Side-chain preferences of a nanobody against a Microviridae nonstructural protein

The surface covered by this nanobody is assembled from helical stretches, a short piece of strand and a loop near the C terminus of its target, a nonstructural protein from an unclassified member of the Microviridae. It mixes exposed hydrophobic side chains with charged ones and with accessible backbone. The structures are computed, and each statement about binding is a prediction drawn from the modelled interface, with nothing measured.

The target sequence, possibly one domain of the protein, is: MRKIVTTIHDAKSEMYLNPVCGRTKGQAIREFQQEANNPESQLNKYPEDFTLFELGEYDDITGMMHPHKTPKPIGKALEFLTREQ

The starting nanobody is: QVQLVESGGGLVQAGGSLRLSCAASGFTIDPYNMGWYRQAPGKEREFVAAINWDGGSTYYADSVKGRFTISRDNAKNTVYLQMNSLKPEDTAVYYCAVLIIDYDSDDVVYRYWGQGTQVTVSS

The predicted pose of the binder on its target:
Amino acid sequence: MRKIVTTIHDAKSEMYLNPVCGRTKGQAIREFQQEANNPESQLNKYPEDFTLFELGEYDDITGMMHPHKTPKPIGKALEFLTREQ
Amino acid sequence: QVQLVESGGGLVQAGGSLRLSCAASGFTIDPYNMGWYRQAPGKEREFVAAINWDGGSTYYADSVKGRFTISRDNAKNTVYLQMNSLKPEDTAVYYCAVLIIDYDSDDVVYRYWGQGTQVTVSS
């Protein structure tokens, strides 16, 4: 099974955070959106500074990483902010 | 079909002003956060400004703070970028953008760009 590998770029530190694996694309995006809308998170406080990237996939049958040629931006935290429910 | 069409670009002297417009069609901008990006030749596309769905929060890249103002007019389905005190470094193609999230779709996240409008700032 191919699992998505994602990271978050912090524009202020100019660093990518530790990559996360083990999720589907939909799960990874939902978790990022939930954290972007969490008022206690840095993603909510500075939503223009954090960008979600897709790095590639991990195949848990072969144990092989399948990286993209370059990190593929998904979007900034500010783009995932929603009206309160 | 979701479409974004930018206009208002052109050639302007340093210190001058321009107002860009982004007309949206095929969807209403009301619930969405809207953004402006730019790309100079040989460089990656970079964030310029964004405005949340209700217009209550705006966000700017450090390089444009105090000079650029993003606004929206939901009745006209349009987003604006007022650019003042323009510098040669602001020379780029300016793009309007929206990100639409659909958890029921295969791709989940859909990024839409306009075709861009050229801004050229001469010294």
């Amino acid at each position: 099974m191919r699992k998505i590998v994602t990271t978050i770029h912090d524009a202020k530190s100019e660093m990518y955070l530790n990559p996360v694996c083990g999720r589907t694309k939909g799960q990874a995006i939902r978790e990022f959106q939930q954290e972007a809308n969490n008022p206690e998170s840095q993603l909510n406080k500075y939503p223009e500074d954090f960008t979600l990237f897709e790095l590639g996939e991990y195949d848990d049958i072969t144990g092989m990483m399948h990286p993209h040629k370059t990190p593929k931006p998904i979007g900034k935290a500010l783009e995932f902010l929603t009206r309160e429910q | 079909q979701v479409q974004l069409v930018e206009s208002g670009g052109g050639l302007v002297q340093a210190g001058g002003s321009l107002r860009l417009s982004c007309a949206a069609s095929g969807f209403t901008i009301d619930p969405y956060n809207m953004g402006w990006y730019r790309q100079a030749p040989g460089k990656e596309r970079e964030f310029v400004a964004a405005i949340n769905w209700d217009g209550g929060s705006t966000y700017y890249a450090d390089s444009v703070k105090g000079r650029f103002t993003i606004s929206r007019d939901n009745a006209k389905n349009t987003v604006y970028l007022q650019m003042n005190s323009l510098k040669p470094e602001d020379t780029a193609v300016y793009y309007c953008a929206v990100l639409i999230i659909d958890y029921d779709s295969d791709d989940v996240v859909y990024r839409y760009w306009g075709q861009g409008t050229q801004v050229t700032v001469s010294s």

Numbering runs sequentially along each chain and follows no antibody scheme. Each mutant is made from, and compared with, the baseline, meaning the best design so far.

The first mutant changes R to E at position 111 in CDR3, where the arginine forms a salt bridge with target E79 and a hydrogen bond to the backbone of target I74. Predicted binding is greatly reduced. The complex cannot be modelled with confidence, probably because glutamate cannot donate that hydrogen bond and brings like charges together.

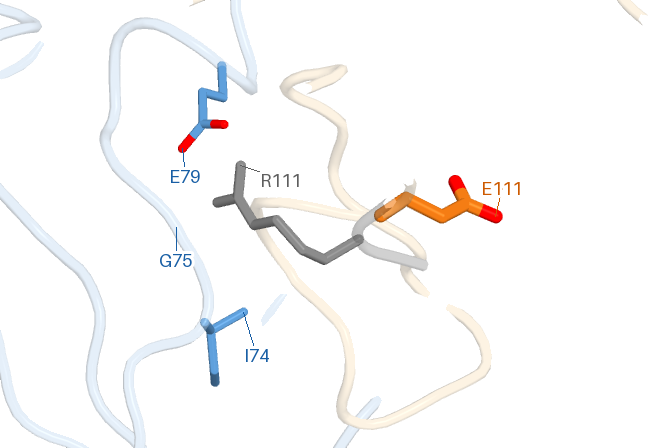
R to E at position 111, laid onto the baseline pose near target I74, G75 and E79, with the old side chain gray, the new one orange and target residues blue. Each close-up shows one of several predicted models, with close polar atoms joined by dashes; the discussion ignores those that don't recur across predictions.

The next mutant combines N to T at position 33 in CDR1 with I to V at position 101 in CDR3. The asparagine hydrogen-bonds to the backbone of target L78 and L81, and the isoleucine rests on target F80. Predicted binding is improved, and both replacements enter the baseline. Binder T33 bonds to the backbone of target L81 through its side chain and main chain, V101 keeps the F80 contact, and binder P31 gains hydrogen bonds to target T82 and R83. Some packing is lost elsewhere, but the smaller side chains may let CDR1 settle against the target's loop. Neither can be credited alone.

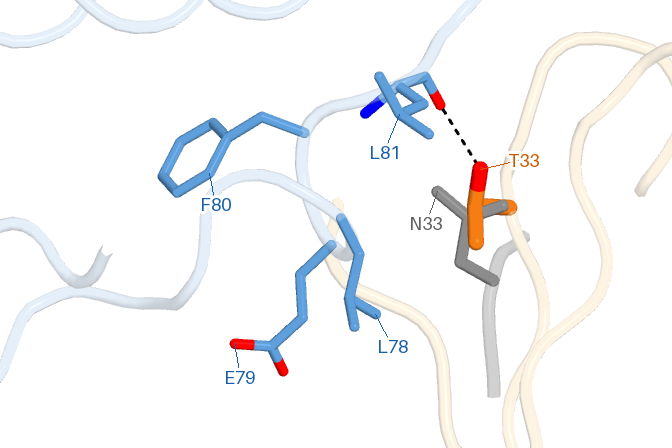
N to T at position 33, with target L78, E79, F80 and L81.

Two CDR3 replacements follow, L to P at position 99 and V to K at position 101. The leucine lies against target E79 and F80, and the valine also meets F80. This mutant is a far poorer predicted binder, with no reliable placement on the target. Proline may distort the loop, and lysine may bring an unwelcome charge to a hydrophobic contact.

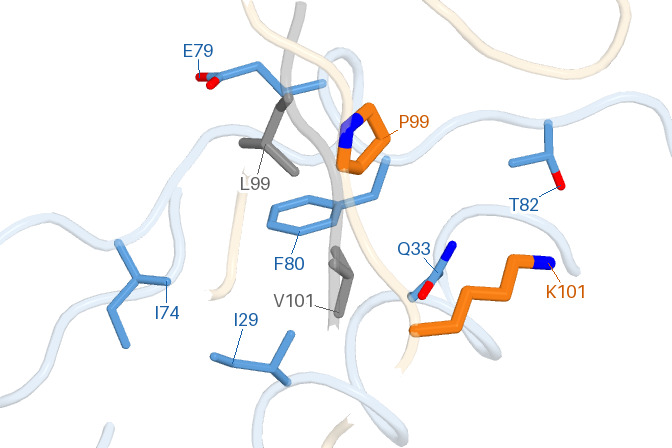
L to P at position 99 and V to K at position 101, with target I29, Q33, I74, E79, F80 and T82.

Changing T to W at position 33 removes the hydroxyl that bonds to the backbone of target L81. The replacement is expected to reduce affinity. Tryptophan touches target L78, E79 and L81 and bonds to the L78 backbone, but binder P31 loses its hold on target T82 and R83. The large ring seems to prop CDR1 away from that loop.

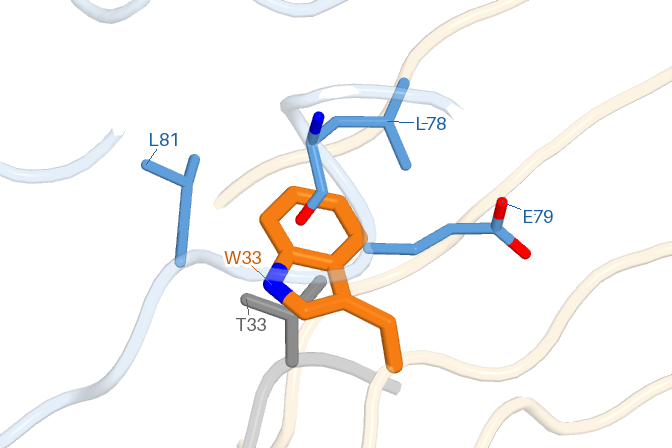
T to W at position 33, with target L78, E79 and L81.

Another mutant pairs A to T at position 50 in CDR2 with V to A at position 109 in CDR3. The alanine only grazes target L78, whereas the valine sits against a hydrophobic patch of target I29, I74 and F80. Predicted binding falls sharply, and the binder's position becomes uncertain. Alanine may leave the patch underfilled, although crowding by the threonine could also contribute.

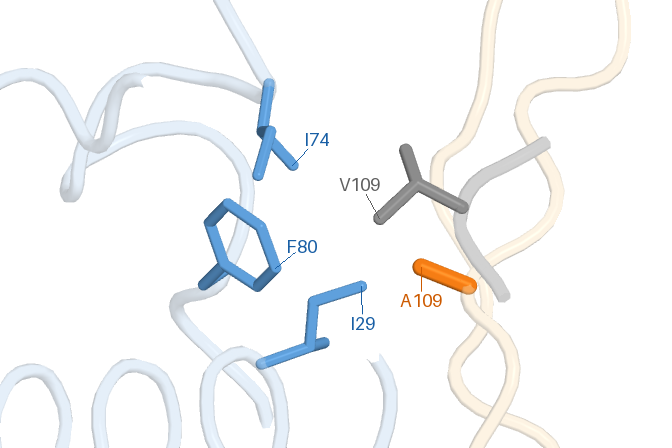
V to A at position 109, with target I29, I74 and F80.

V to F at position 109 puts a larger residue at the same patch, and comes with D to G at position 106, where the aspartate just brushes target K25. The result is a poorer predicted binder. Phenylalanine reaches target I29 and I74 but not F80. Binder D107 gains a salt bridge with target R30, while binder Y103 loses its packing on target I29 and R30. CDR3 appears to rearrange, whether from the ring's bulk or the glycine's flexibility.

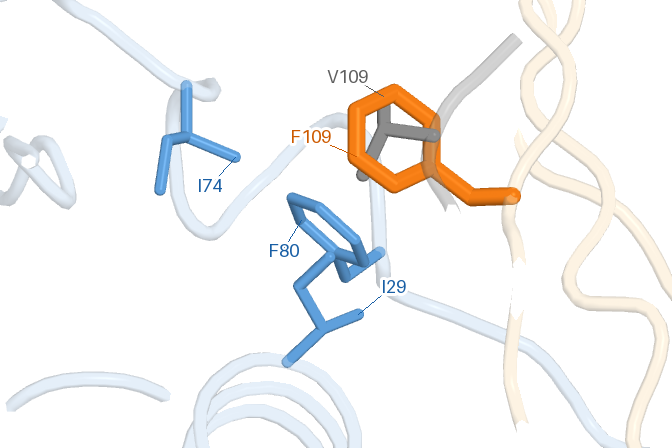
V to F at position 109, with target I29, I74 and F80.

R to L at position 111 places an uncharged side chain where arginine engages target E79 and the I74 backbone. It is expected to reduce affinity greatly, and no dependable complex emerges. Since leucine introduces no repulsion, losing the arginine's interactions seems sufficient to undermine the interface.

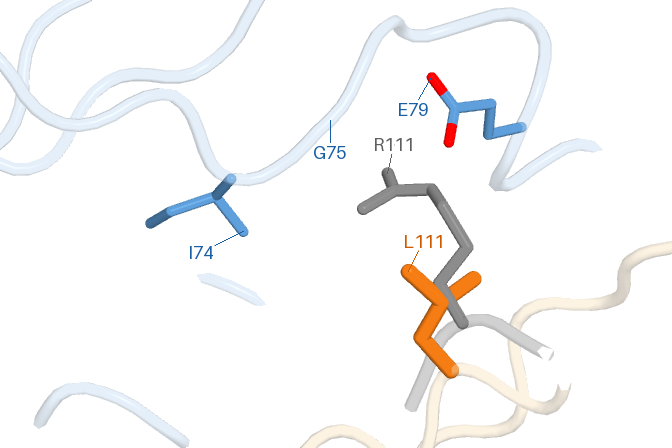
R to L at position 111, with target I74, G75 and E79.

Y to A at position 59 in CDR2 is combined with V to T at position 108 in CDR3. The tyrosine covers target P47 and L81, and the valine touches target K25, G26 and I29. Predicted binding is much reduced, leaving the pose unresolved. Both replacements remove nonpolar surface, a plausible cause, though their effects cannot be separated.

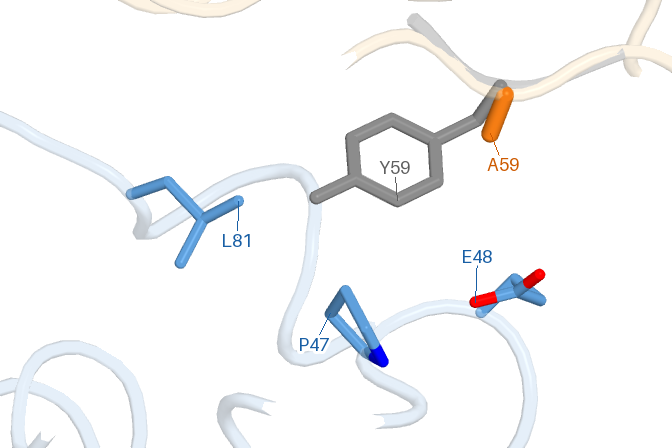
Y to A at position 59, laid onto the baseline pose near target P47, E48 and L81.

Two aromatic residues are exchanged together, W to L at position 53 in CDR2 and Y to V at position 103 in CDR3. The tryptophan lies along target T82 and R83 and bonds to the T82 backbone, while the tyrosine contacts target I29 and R30 and hydrogen-bonds to target Q33. The mutant is a much poorer predicted binder. Leucine touches only T82, valine makes just a backbone hydrogen bond to R30, and binder P31 loses its contacts with the target's loop. The aliphatic side chains probably lack the reach and hydrogen-bonding groups of the originals.

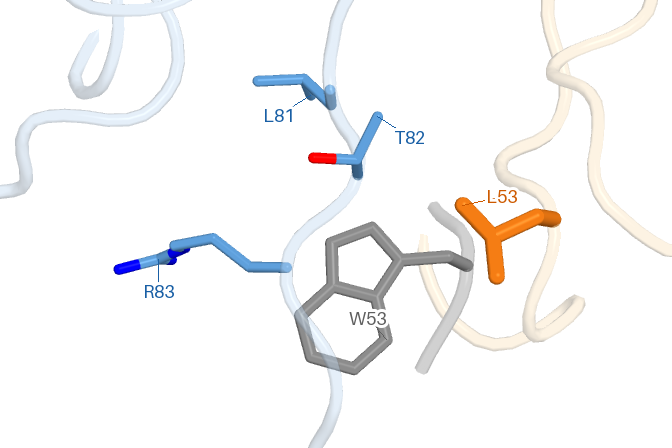
W to L at position 53, with target L81, T82 and R83.

L to I at position 99 accompanies R to P at position 111. The leucine contacts target E79 and F80, and the arginine bridges target E79 and the I74 backbone. Predicted binding drops steeply, without a trustworthy model of the complex. The earlier mutants at position 111 suggest that removing arginine could explain this alone, so little is learned about isoleucine.

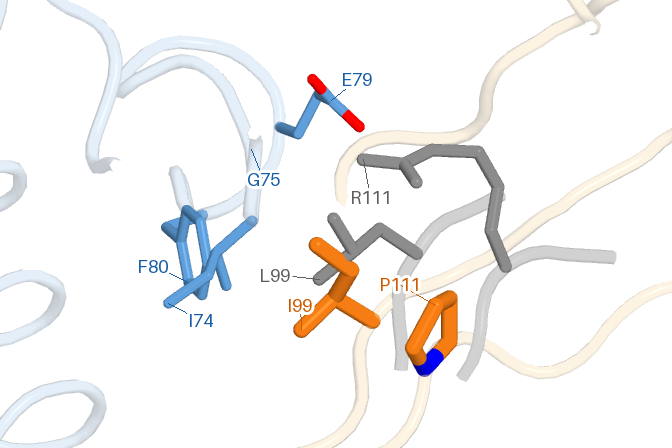
L to I at position 99 and R to P at position 111, with target I74, G75, E79 and F80.

A further mutant carries N to W at position 52 in CDR2, where asparagine touches target L81, and Y to L at position 103, where tyrosine engages target I29, R30 and Q33. The pair is expected to reduce affinity markedly. Tryptophan contacts target P47 and L81, but binder Y59 loses L81, suggesting competition for space. Leucine meets target G26 and R30 and cannot bond to Q33. Either disturbance could be responsible.

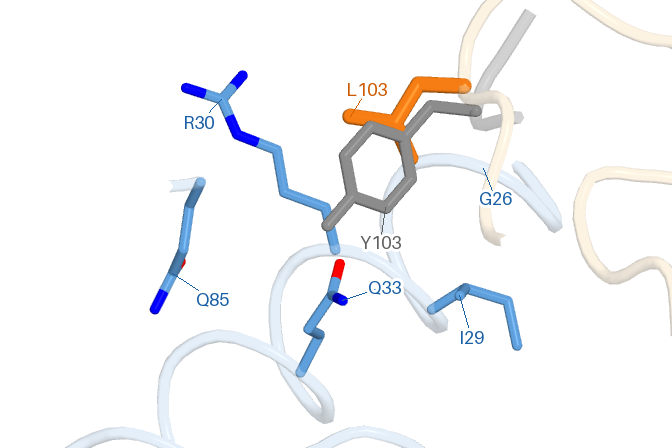
Y to L at position 103, with target G26, I29, R30, Q33 and Q85.

V to Q at position 101 introduces a polar side chain where valine rests on target F80. Predicted binding is strongly reduced. Glutamine leaves F80 and hydrogen-bonds to target Q33, while binder Y103 loses both its own bond to Q33 and its contact with target I29. The new bond apparently displaces an existing one at the cost of hydrophobic packing.

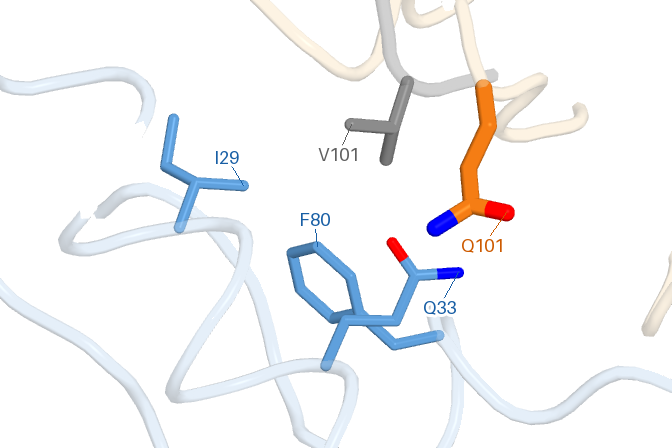
V to Q at position 101, with target I29, Q33 and F80.

Y to W at position 59 enlarges the ring that covers target P47 and L81. This mutant is a better predicted binder and becomes the baseline. Tryptophan keeps those contacts and adds packing and a hydrogen bond with target E48. Binder D30 gains a salt bridge with target R83 and binder W53 regains target L81, though binder P31 and N52 give up some contacts. The indole probably suits this site by offering both a broad face and a donor for the acidic residue.

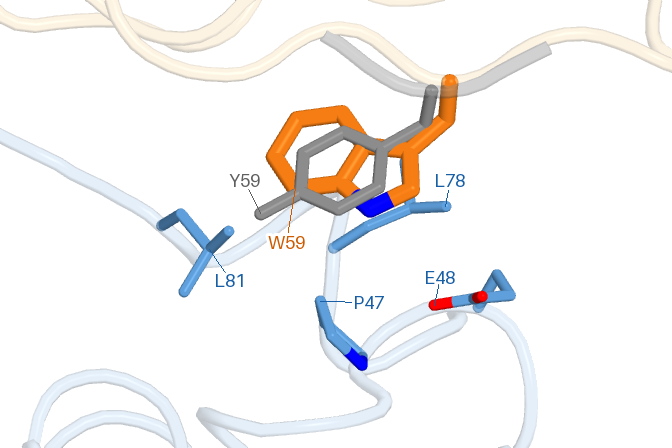
Y to W at position 59, with target P47, E48, L78 and L81.

P to V at position 31 in CDR1 alters a residue whose backbone hydrogen-bonds to that of target R83. Predicted binding is greatly reduced, and the nanobody finds no convincing placement. Valine could in principle make the same bond, so the contacts do not explain the result. Its branched side chain may fit poorly with the loop shape that proline supports.

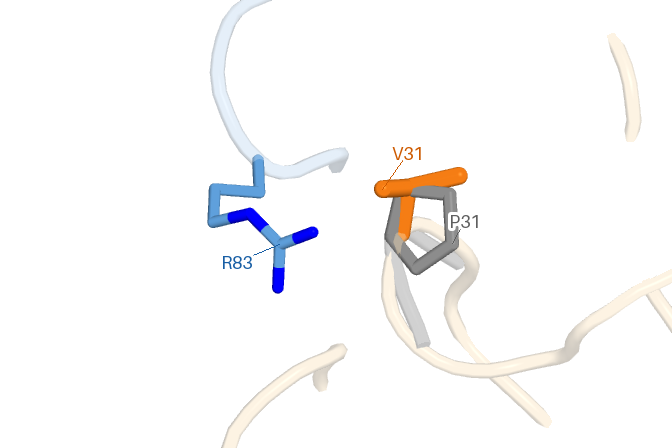
P to V at position 31, laid onto the baseline pose near target R83.

P to E at position 31, again beside target R83, is joined by V to I at position 109, on the patch of target I29, I74 and F80. Together they are expected to reduce affinity. Glutamate keeps the backbone bond and adds a salt bridge with R83, but lies close to the like charge of target E84. Isoleucine retains the valine's contacts. Repulsion, a looser CDR1 or crowding at the patch might outweigh the new bridge.

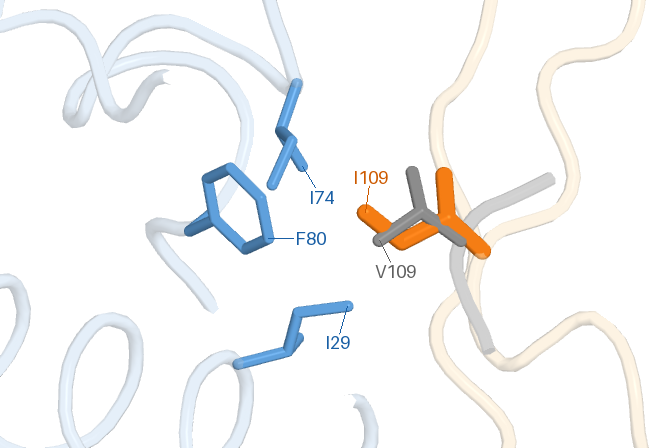
V to I at position 109, with target I29, I74 and F80.

P to V at position 31 recurs with Y to S at position 103, affecting the residues that meet target R83 and target I29, R30 and Q33, respectively. The outcome is a far poorer predicted binder whose pose is indeterminate. Valine alone has a similar effect, so the cost of serine remains unknown.

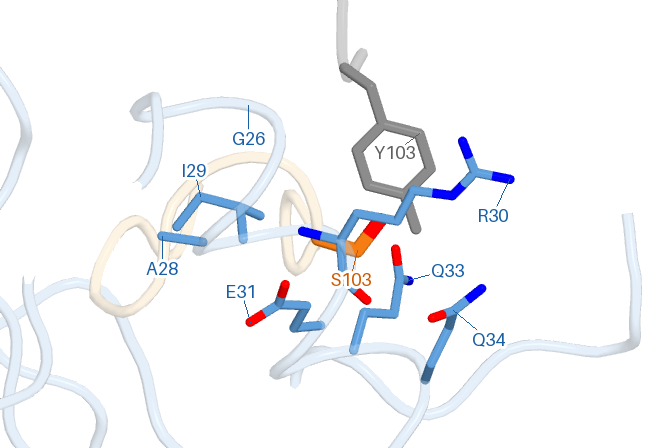
Y to S at position 103, laid onto the baseline pose near target G26, A28, I29, R30, E31, Q33 and Q34.

V to S at position 101 replaces a side chain that, in the current baseline, touches target I29, Q33 and F80. Predicted binding is substantially reduced. Serine keeps only a hydrogen bond to Q33, and binder Y103 loses its contacts with target I29, R30 and Q33. Short serine thus behaves like the longer glutamine, which points to polarity as the problem.

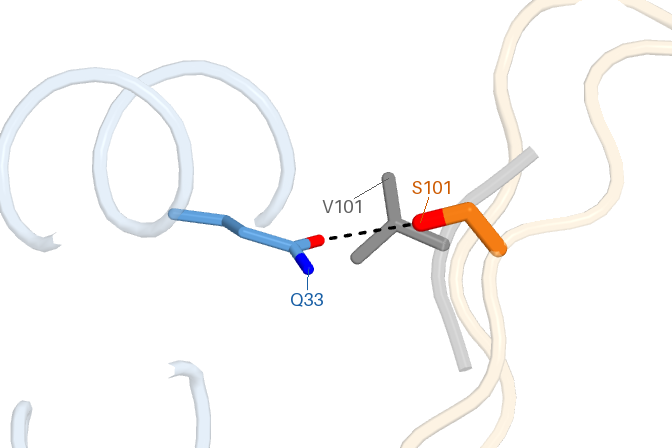
V to S at position 101 beside target Q33, with the baseline binder laid onto the new pose.

P to E at position 31 is next paired with L to R at position 99. The proline bonds to the backbone of target R83, and the leucine lies against target E79 and F80. Predicted binding is reduced. Glutamate again forms a salt bridge with R83, while arginine keeps the leucine's contacts and adds a salt bridge with E79 and a bond to the target I74 backbone. However, binder V101 loses target F80 and binder Y103 loses target I29. The arginine may crowd a site already served by binder R111, or the missing proline may be the cause.

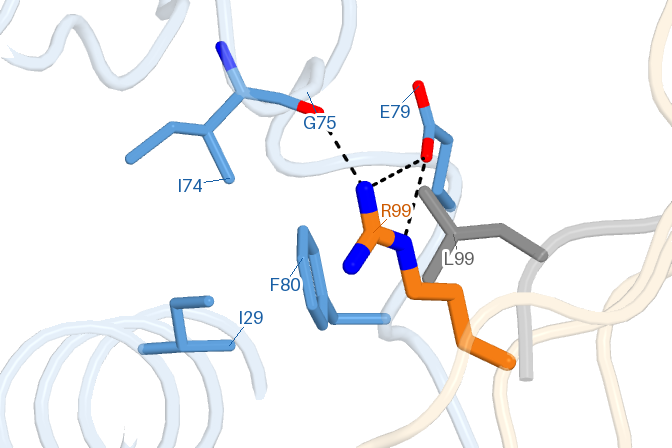
L to R at position 99, with target I29, I74, G75, E79 and F80.

V to W at position 108 puts a large ring where valine meets target K25, G26 and I29. It is expected to reduce affinity. Tryptophan retains G26 and I29 but not K25, binder D107 loses its backbone bond to K25, and binder V109 loses target I74. The extra bulk probably lifts this part of CDR3 from the surface.

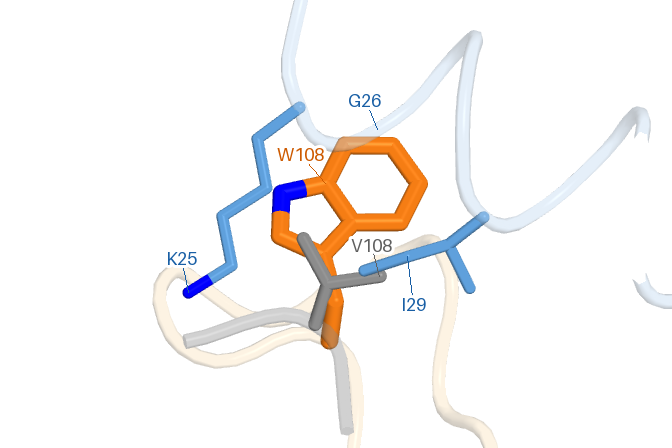
V to W at position 108, with target K25, G26 and I29.

The best design overall carries N to T at position 33, Y to W at position 59 and I to V at position 101. It is a far better predicted binder than the starting nanobody, although confidence in its modelled interface is only moderate.

Its sequence is: QVQLVESGGGLVQAGGSLRLSCAASGFTIDPYTMGWYRQAPGKEREFVAAINWDGGSTWYADSVKGRFTISRDNAKNTVYLQMNSLKPEDTAVYYCAVLIVDYDSDDVVYRYWGQGTQVTVSS

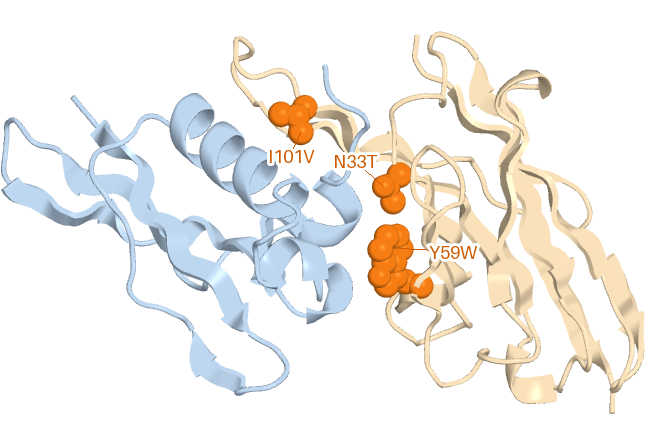
The final complex, with the target pale blue, the binder pale orange and the side chains that differ from the start as orange spheres.

The predictions favor a binder that covers the target's hydrophobic I29, I74 and F80 and the adjoining helix with modest aliphatic side chains, here L99, V101, V108 and V109. They favor arginine at binder position 111 to engage target E79 and the I74 backbone, and tryptophan at position 59 to span target P47, E48 and L81. Along target L81 to R83, the preferred arrangement is proline at binder position 31 and a small hydrogen-bonding residue at position 33, supported by D30 and W53. Binder Y103 fits against target I29, R30 and Q33, although it, like W53, is only ever replaced in combination.

The predictions argue against removing binder R111 or P31, placing polar residues at position 101, or adding a bulky ring at position 33 or 108. Mutants that resize position 109 also fare worse, though each carries a second replacement. On this surface, a new salt bridge or hydrogen bond brings no predicted gain when the hydrophobic packing around it is lost.